The target is protein N-terminal glutamine amidohydrolase from a Candidatus Melainabacteria bacterium: MGTVVFFETPMNREAYNYAPFYCEENIWHLCQEADFRAYDRSVVLISNPRSTCALWHQRARRAENEPVLWDYHVIMLFKKQGWKVFDLDTLLPTPTPVVEYLRGTFGELAVPDEFRPLFRVIDADEFVKVFSSDRSHMKNPDGSWHVPPPPWPAIERNERSNLMDLIDMEKKNVGQVMDLFQLEVAFTTDF

The starting binder is a nanobody, numbered sequentially along its chain: QVQLQESGGGLVQPGGSLRLSCAASGRTFSTYAMGWFRQAPGKGREFVASIKYDGDYTDYTDSVKGRFTISRDNAKNTMYLQMNNLKPEDTATYYCARNAPKILTFTDDTVDHWGQGTQVTVSS

This is the structural model for those sequences.
Amino acid sequence: MGTVVFFETPMNREAYNYAPFYCEENIWHLCQEADFRAYDRSVVLISNPRSTCALWHQRARRAENEPVLWDYHVIMLFKKQGWKVFDLDTLLPTPTPVVEYLRGTFGELAVPDEFRPLFRVIDADEFVKVFSSDRSHMKNPDGSWHVPPPPWPAIERNERSNLMDLIDMEKKNVGQVMDLFQLEVAFTTDF
Amino acid sequence: QVQLQESGGGLVQPGGSLRLSCAASGRTFSTYAMGWFRQAPGKGREFVASIKYDGDYTDYTDSVKGRFTISRDNAKNTMYLQMNNLKPEDTATYYCARNAPKILTFTDDTVDHWGQGTQVTVSS
């Protein structure tokens, strides 16, 4: 490094911790990055009662115009000249303005009810404080991993993992559960 | 270690039926989405059908809708593909597939374990 230069840091996903299929841990770390700590931030867990949420423009898609079905997904919203979305698995330019993200990811097309998302919205600092996972949902009974674990330690903040409770959109918990319309209103109303 | 073993392939006349089975070793079958792919000679492997870990969602490629039915029996660690009204273009090696966690959409990149394949030949 010949000259130390202050940059406007580009907010691209390759600069941040990422482990495939560990979206909740990726976002837990992302919320704490220096690039985002100065902004209002929310963590949004995406699921539905059937655990079949359809998301478009996802890297794991089968074909260009097909959705990916997730049983749950986790993203971060942050406020920098309006609300923007950081989705570590999207093919949309990231970060994406919230309206553009919601329309690109969940479409303007009607989808059957079993594929429609619900959203648990949690203040990012609260999420960082309360989230806990022992990764048991990613282990086979013989102790082997479904997929390679992240290179960082498990986020075990208490005696009990709460991930499955947070993704259950019918269960009362921290944050607030919203549908797509409520989410758009909540993050596009000027104040 | 997970092993997936297909059976039930064979030679059948157009319009006929076959039932494929995929037996999974290990105790984790019921927590995975499972699927079938096929590969015809000289072609890439293509998605055929999938089923969610609890069986309450199924998906099919368009060319098999109405003719093929995927099912699973979690007590037996076995997935099935009932193939009716078979056509010559269904001739392929059929592979059982187990998907990575969290994703219900199947691609070659999301499958974490493949079976060895079973041949289905539909010939006049």
């Amino acid at each position: 490094m010949g000259t130390v230069v202050f940059f406007e840091t580009p907010m691209n996903r390759e600069a941040y911790n990422y482990a495939p299929f560990y979206c909740e841990e990726n976002i837990w770390h992302l919320c704490q990055e220096a690039d985002f700590r100065a902004y209002d931030r929310s963590v949004v867990l995406i699921s539905n009662p059937r655990s079949t949420c359809a998301l478009w423009h996802q890297r794991a898609r089968r074909a260009e115009n097909e959705p990916v079905l997730w049983d749950y997904h986790v993203i971060m919203l942050f406020k920098k000249q309006g609300w923007k979305v950081f989705d570590l698995d999207t093919l949309l330019p990231t970060p994406t303005p919230v309206v553009e993200y919601l329309r690109g990811t969940f479409g303007e097309l009607a989808v059957p009810d079993e594929f429609r998302p619900l959203f648990r919205v949690i203040d990012a600092d609260e999420f960082v404080k309360v989230f806990s996972s022992d990764r048991s949902h990613m282990k086979n009974p013989d102790g082997s991993w479904h997929v390679p674990p992240p290179p960082w330690p498990a986020i075990e903040r208490n005696e009990r993992s709460n991930l499955m409770d947070l993704i259950d959109m019918e269960k009362k918990n921290v944050g607030q559960v919203m549908d797509l319309f409520q989410l758009e209103v909540a993050f596009t109303t000027d104040f | 270690q997970v092993q997936l073993q297909e059976s039930g392939g064979g030679l059948v006349q157009p319009g006929g039926s076959l039932r494929l089975s995929c037996a999974a070793s290990g105790r984790t079958f019921s927590t995975y989405a499972m699927g079938w792919f096929r590969q015809a000679p000289g072609k890439g492997r293509e998605f055929v059908a999938s089923i969610k870990y609890d069986g309450d969602y199924t998906d099919y490629t368009d060319s098999v809708k109405g003719r093929f039915t995927i099912s699973r029996d979690n007590a037996k660690n076995t997935m099935y593909l009932q193939m009716n009204n078979l056509k010559p273009e269904d001739t392929a090696t059929y592979y059982c597939a187990r998907n990575a966690p969290k994703i219900l959409t199947f691609t070659d990149d999301t499958v974490d374990h493949w079976g060895q394949g079973t041949q289905v030949t539909v010939s006049s």

The site on the target centres on a short strand, Val68 to Trp70, surrounded by loops bearing Phe21, Arg50 to Thr52, Arg62, Asp71, Tyr72 and the stretch from His137 to Val147. All structures and outcomes here are computed predictions, untested by experiment. Each step changes the running best and is compared with it.

What does A100W do in the binder's CDR3 loop?

Result: The modelled interface deteriorates. Ala100 rests against the target's Phe21, perhaps leaving too little room for tryptophan. The variant has no reliable pose to confirm this.

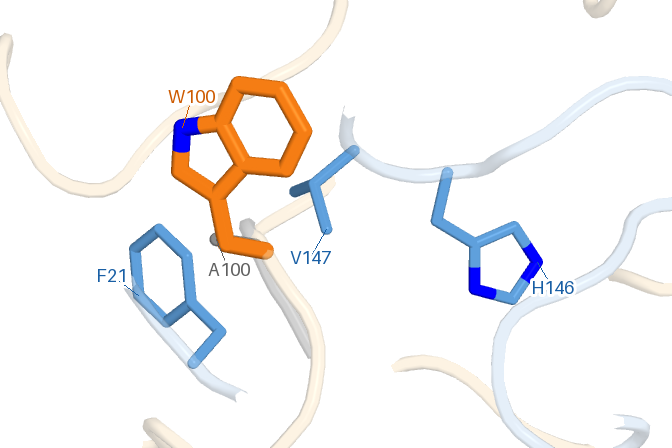
A100W near target Phe21, His146 and Val147, with the old side chain gray, the new one orange and the target blue. In every panel, a dashed line is a polar contact in that particular model; only those that persist from model to model count as bonds in the text.

How does D56I+F106Y, spanning CDR2 and CDR3, fare?

Result: It is predicted to be very harmful. Binder Asp56 and Phe106 only graze target Arg50 and Arg62, respectively. Removing an acid near an arginine may matter, but the variant cannot be placed confidently and neither swap is isolated.

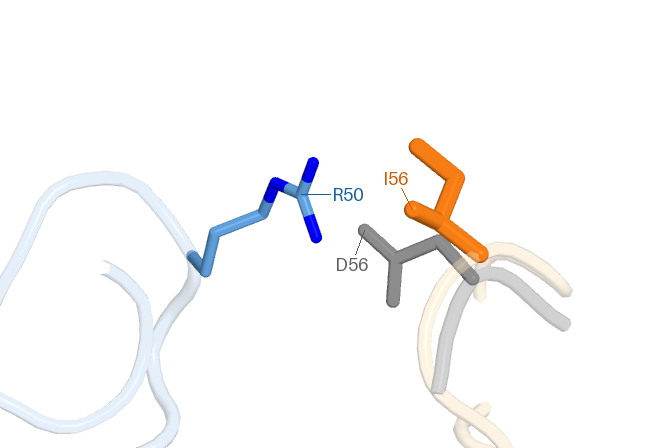
D56I beside target Arg50.

What about L104F, in the middle of CDR3?

Result: Predicted binding weakens sharply. Binder Leu104 lies against target Thr52 and Leu69 and pairs its backbone with Leu69. The variant's pose is uncertain, but a rigid ring may fit this spot poorly.

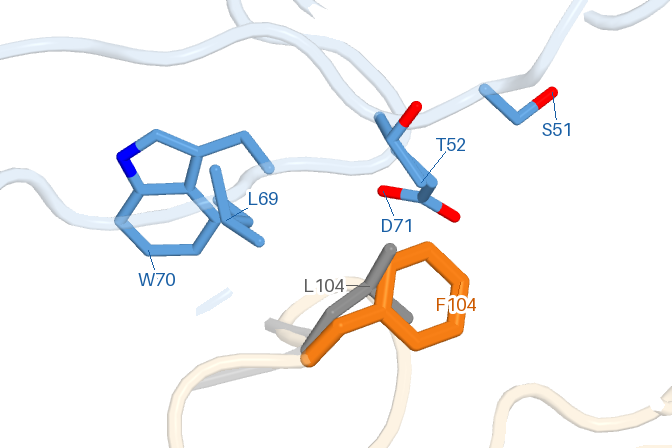
L104F among target Ser51, Thr52, Leu69, Trp70 and Asp71.

What happens with T105G+T110V, both in CDR3?

Result: The modelled interface deteriorates badly, with no dependable pose. Binder Thr105 touches target Val68 and hydrogen-bonds to the Leu69 backbone, while Thr110 only brushes Ala60. Glycine removes a side chain and adds flexibility, making it the likelier, though unproven, cause.

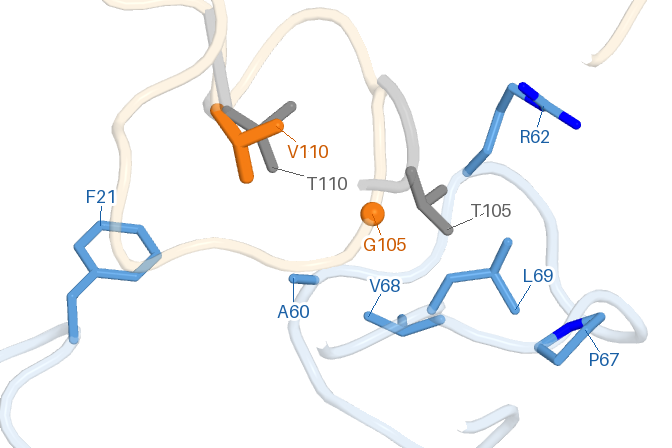
T105G+T110V laid onto the earlier pose, near target Ala60, Arg62, Val68 and Leu69.

How does L104H compare?

Result: This swap is predicted to weaken binding greatly, and again no pose is convincing. Both a polar and a nonpolar ring have now fared poorly beside target Thr52 and Leu69, suggesting that leucine's shape matters.

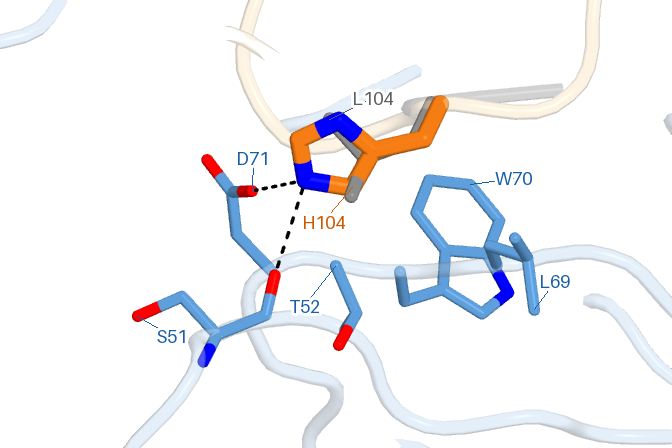
L104H among target Ser51, Thr52, Leu69, Trp70 and Asp71.

What does P101S do to CDR3?

Result: A large loss is predicted. Binder Pro101 nestles against target Met138, His146 and Val147. Serine offers less nonpolar surface and less backbone restraint; without a trustworthy pose, either could be responsible.

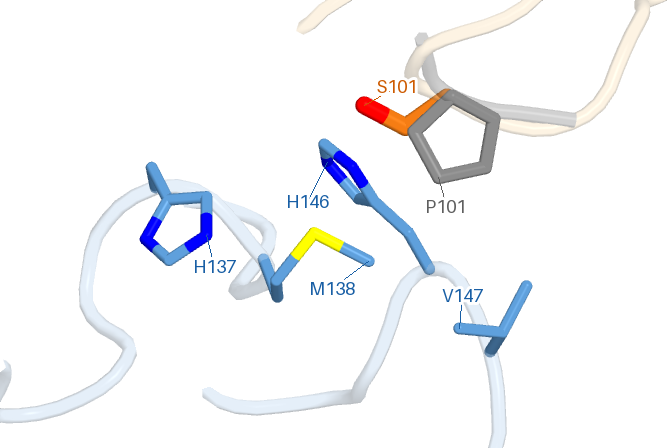
P101S near target His137, Met138, His146 and Val147.

And Y53W+L104F, in CDR2 and CDR3?

Result: The modelled interface deteriorates severely, leaving the pose unresolved. Binder Tyr53 only skims target Ser51 and Asp71. Since L104F is very harmful alone, this says little about tryptophan at 53.

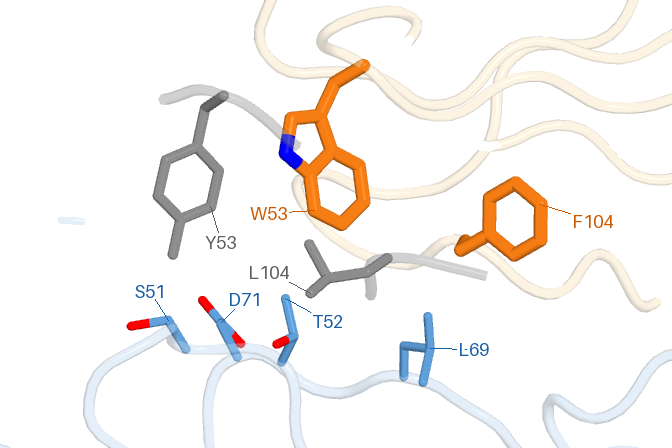
Y53W+L104F near target Ser51, Thr52, Leu69 and Asp71.

What comes of K102H+F106V in CDR3?

Result: The modelled interface improves, and this becomes the running best. Like the lysine, binder His102 sits among target Phe21, Trp70, Tyr72 and Met138, hydrogen-bonding to Tyr72 and pairing backbones with Asp71. It gives up a salt bridge to Glu24 and a bond to the Phe21 backbone, but gains another hydrogen bond to Asp71. A polar ring plausibly suits this aromatic pocket.

Meanwhile, the backbone of binder Val106 bonds to target Arg62, and binder Tyr53 now packs against and hydrogen-bonds to target Asp71. The credit cannot be divided between the swaps.

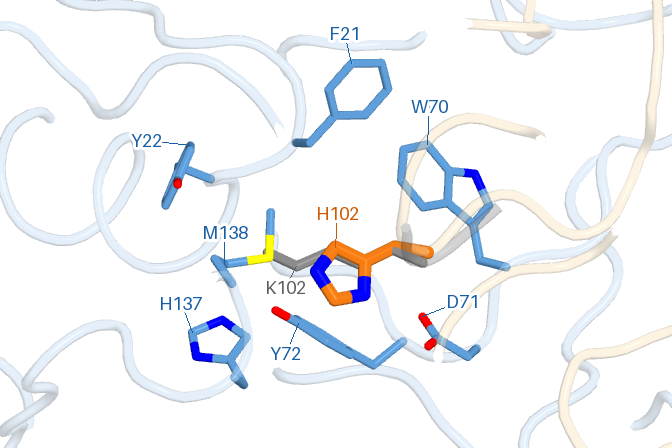
K102H among target Phe21, Trp70, Asp71, Tyr72 and Met138.

What does Y32L do in CDR1?

Result: It is predicted to strengthen binding and is carried forward. Binder Leu32 leans on target His146 as the tyrosine did, while binder Thr31 loses its packing there. The smaller side chain may fit more comfortably, but the contacts do not explain the gain.

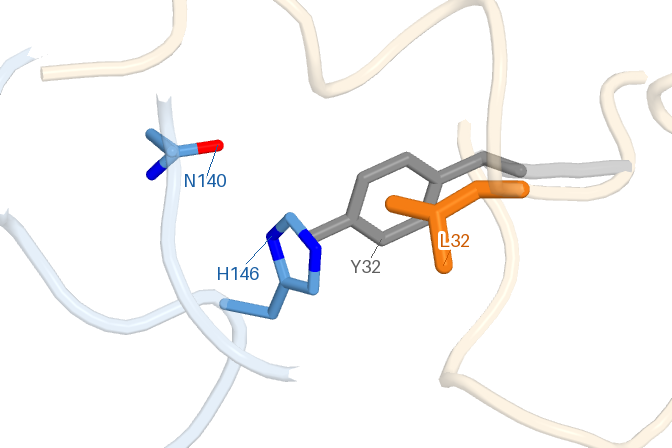
Y32L beside target Asn140 and His146.

How does Y53L+V106I fare?

Result: The pair is predicted to be harmful. Binder Ile106 keeps the backbone bond to target Arg62, but Leu53 loses hold of target Asp71, and binder Lys52 lets go of target Arg50 and Ser51. This loosening of CDR2 may outweigh new contacts made by CDR1.

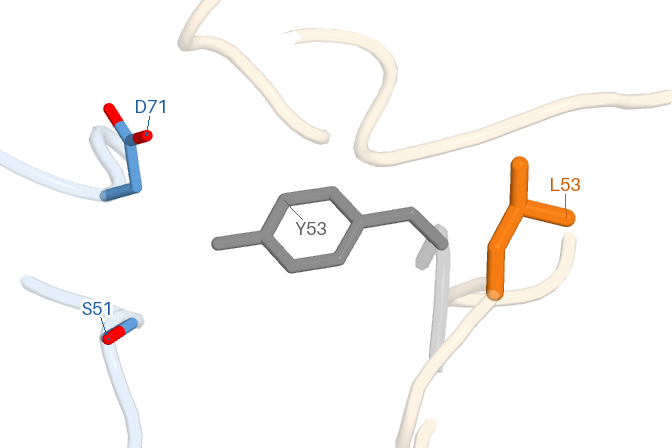
Y53L near target Ser51 and Asp71.

What about T28Y+Y53Q, in CDR1 and CDR2?

Result: Predicted binding falls steeply. Binder Tyr28 lies against target Asn140 and Pro141 but lacks threonine's hydrogen bond to Asn140. Binder Gln53, although polar, makes no lasting contact in place of tyrosine's with target Asp71. Both losses could contribute.

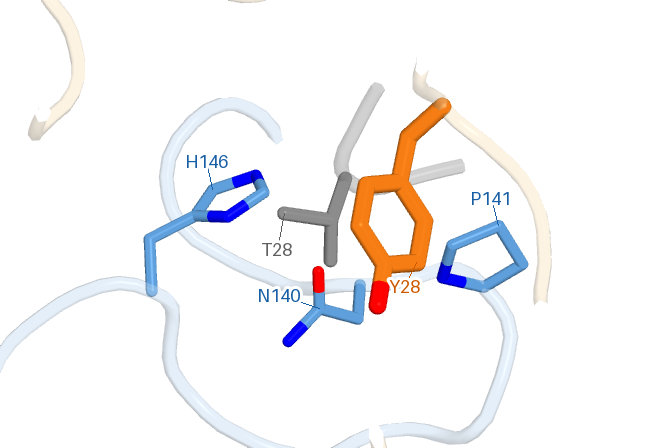
T28Y near target Asn140, Pro141 and His146.

What happens with R27M in CDR1?

Result: The modelled interface improves, giving a new running best. Binder Arg27 packed against target Pro141, whereas methionine only brushes it and Asn140. The benefit may be indirect: neighbouring Thr28 gains a hydrogen bond to the backbone of target Lys139 and another from its own backbone to Asn140.

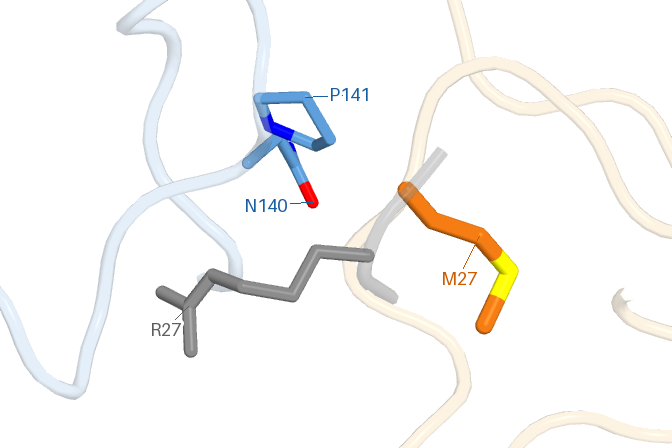
R27M near target Asn140 and Pro141, with the old binder laid onto the new pose.

And G26A, one position earlier?

Result: It is predicted to be harmless but no real help, so the running best keeps glycine. Either residue only grazes target Asn140, leaving little for an extra methyl group to do.

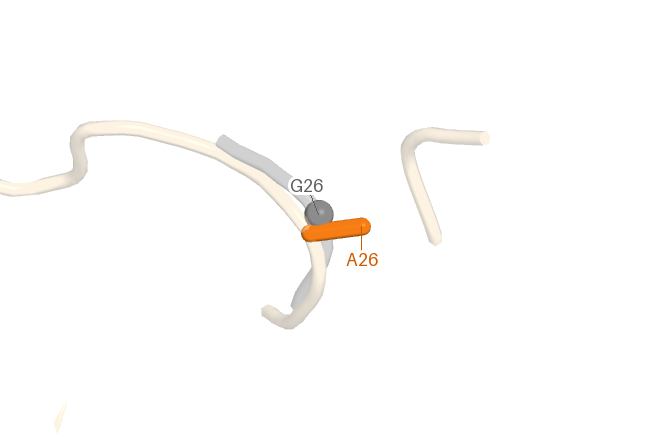
G26A, with no target residue close enough to be drawn.

What does Y53S do by itself?

Result: Binding is predicted to weaken. Serine has a hydroxyl but seems too short to replace tyrosine against target Asp71. Binder Lys52 also ends up near the like-charged target Arg50, and binder Thr28 loses its recently gained bonds. Leucine, glutamine and serine all miss Asp71, suggesting that tyrosine's ring and reach both count.

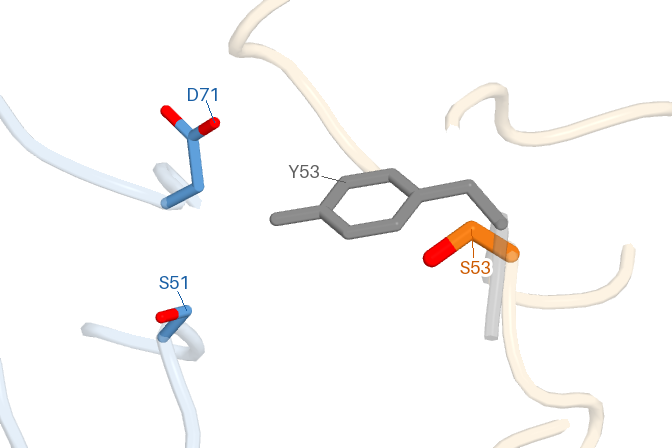
Y53S near target Ser51 and Asp71.

How does K52L+T105R, in CDR2 and CDR3, compare?

Result: The modelled interface deteriorates markedly. Binder Leu52 cannot make lysine's hydrogen bond to the backbone of target Arg50. Binder Arg105 gains a salt bridge to target Glu66, but loses threonine's contacts with Val68 and Leu69 and brings positive charge close to Arg62. The new salt bridge apparently cannot cover the combined cost.

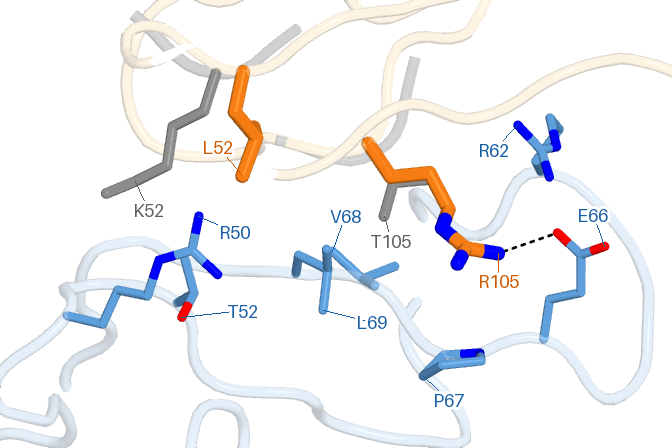
K52L+T105R near target Arg50, Thr52, Arg62, Glu66, Val68 and Leu69.

What does L32Y, restoring the starting residue, do?

Result: It is predicted to be very harmful. Tyrosine adds a hydrogen bond to target His146, yet binder Thr28 loses its bonds to target Lys139 and Asn140, and binder Arg98 its bond to the His146 backbone. The larger residue may keep these neighbours from settling, which would fit the earlier gain from leucine.

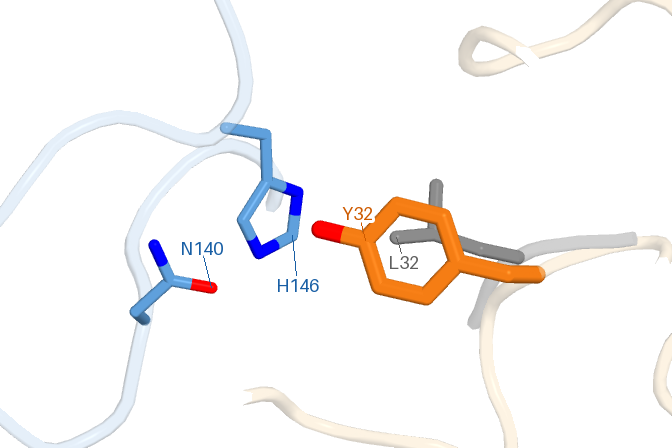
L32Y beside target Asn140 and His146.

What comes of D59E+L104V, in CDR2 and CDR3?

Result: Predicted binding weakens. Binder Glu59 preserves aspartate's salt bridge to target Arg62. Binder Val104 still holds target Leu69 but loses leucine's contacts with Thr52, Trp70 and Asp71. Valine may underfill a space that rings fit badly, though it is not tested alone.

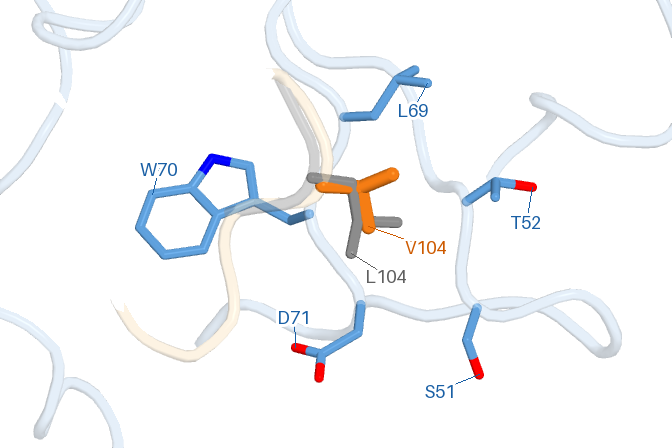
L104V near target Ser51, Thr52, Leu69, Trp70 and Asp71.

How does I103S+T110S fare in CDR3?

Result: The modelled interface deteriorates. Binder Ile103 touches target Phe21 and Trp70, while serine keeps only Trp70. Binder Ser110 loses a faint contact with target Ala60. Reduced nonpolar cover on Phe21, which binder Pro101 also leaves, is the more plausible cause.

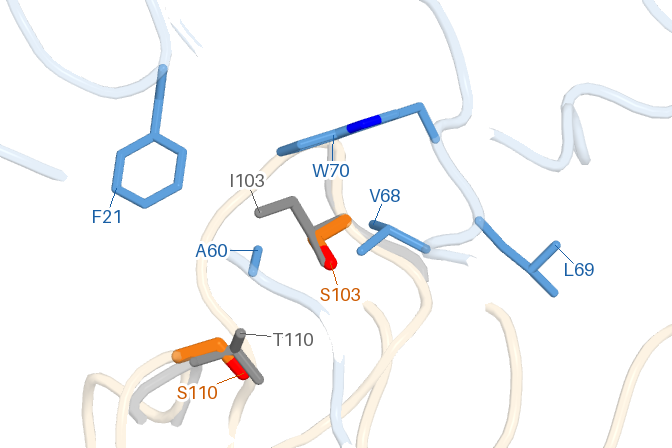
I103S+T110S near target Phe21, Ala60, Leu69 and Trp70.

The overall best design carries R27M+Y32L+K102H+F106V. Its modelled interface is confident and much improved over the start: QVQLQESGGGLVQPGGSLRLSCAASGMTFSTLAMGWFRQAPGKGREFVASIKYDGDYTDYTDSVKGRFTISRDNAKNTMYLQMNNLKPEDTATYYCARNAPHILTVTDDTVDHWGQGTQVTVSS

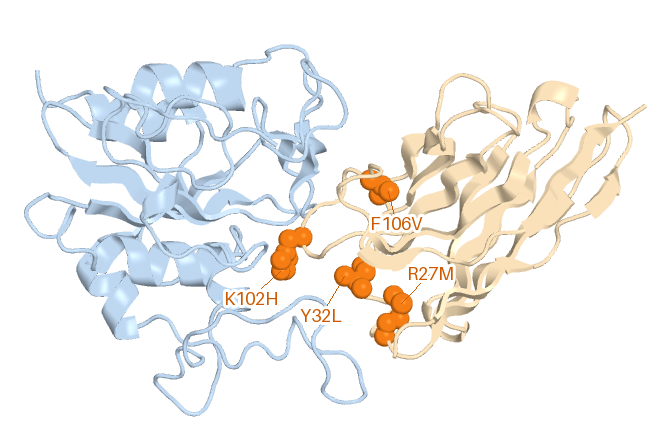
The final complex, with the target pale blue, the binder pale orange and the changed side chains as orange spheres.

The predictions favor a CDR3 that pairs its backbone with target Leu69 and Asp71 and fits closely around them. Binder Ala100, Pro101 and Ile103 provide nonpolar cover for target Phe21, and His102 fills the aromatic pocket while making hydrogen bonds. Position 104 suits leucine, and Thr105 links to the target's strand. Val106, introduced together with His102, bonds to target Arg62 through its backbone.

In CDR2, the models favor Tyr53 against target Asp71, Lys52 bonding to the Arg50 backbone, and acids at 56 and 59 facing Arg50 and Arg62. Binder Tyr57 covers target Leu69 and Phe115. In CDR1, they favor Met27 and Leu32, apparently because these let Thr28 engage target Lys139 and Asn140.

They argue against tryptophan at binder position 100, serine at 101 or 53, rings at 104 and tyrosine at 32. Less certainly, since the swaps came in pairs, they discourage shrinking 103 or 104 and replacing Thr105 with glycine or arginine. On this target, a new hydrogen bond or salt bridge seems worth having only if the contacts around it survive.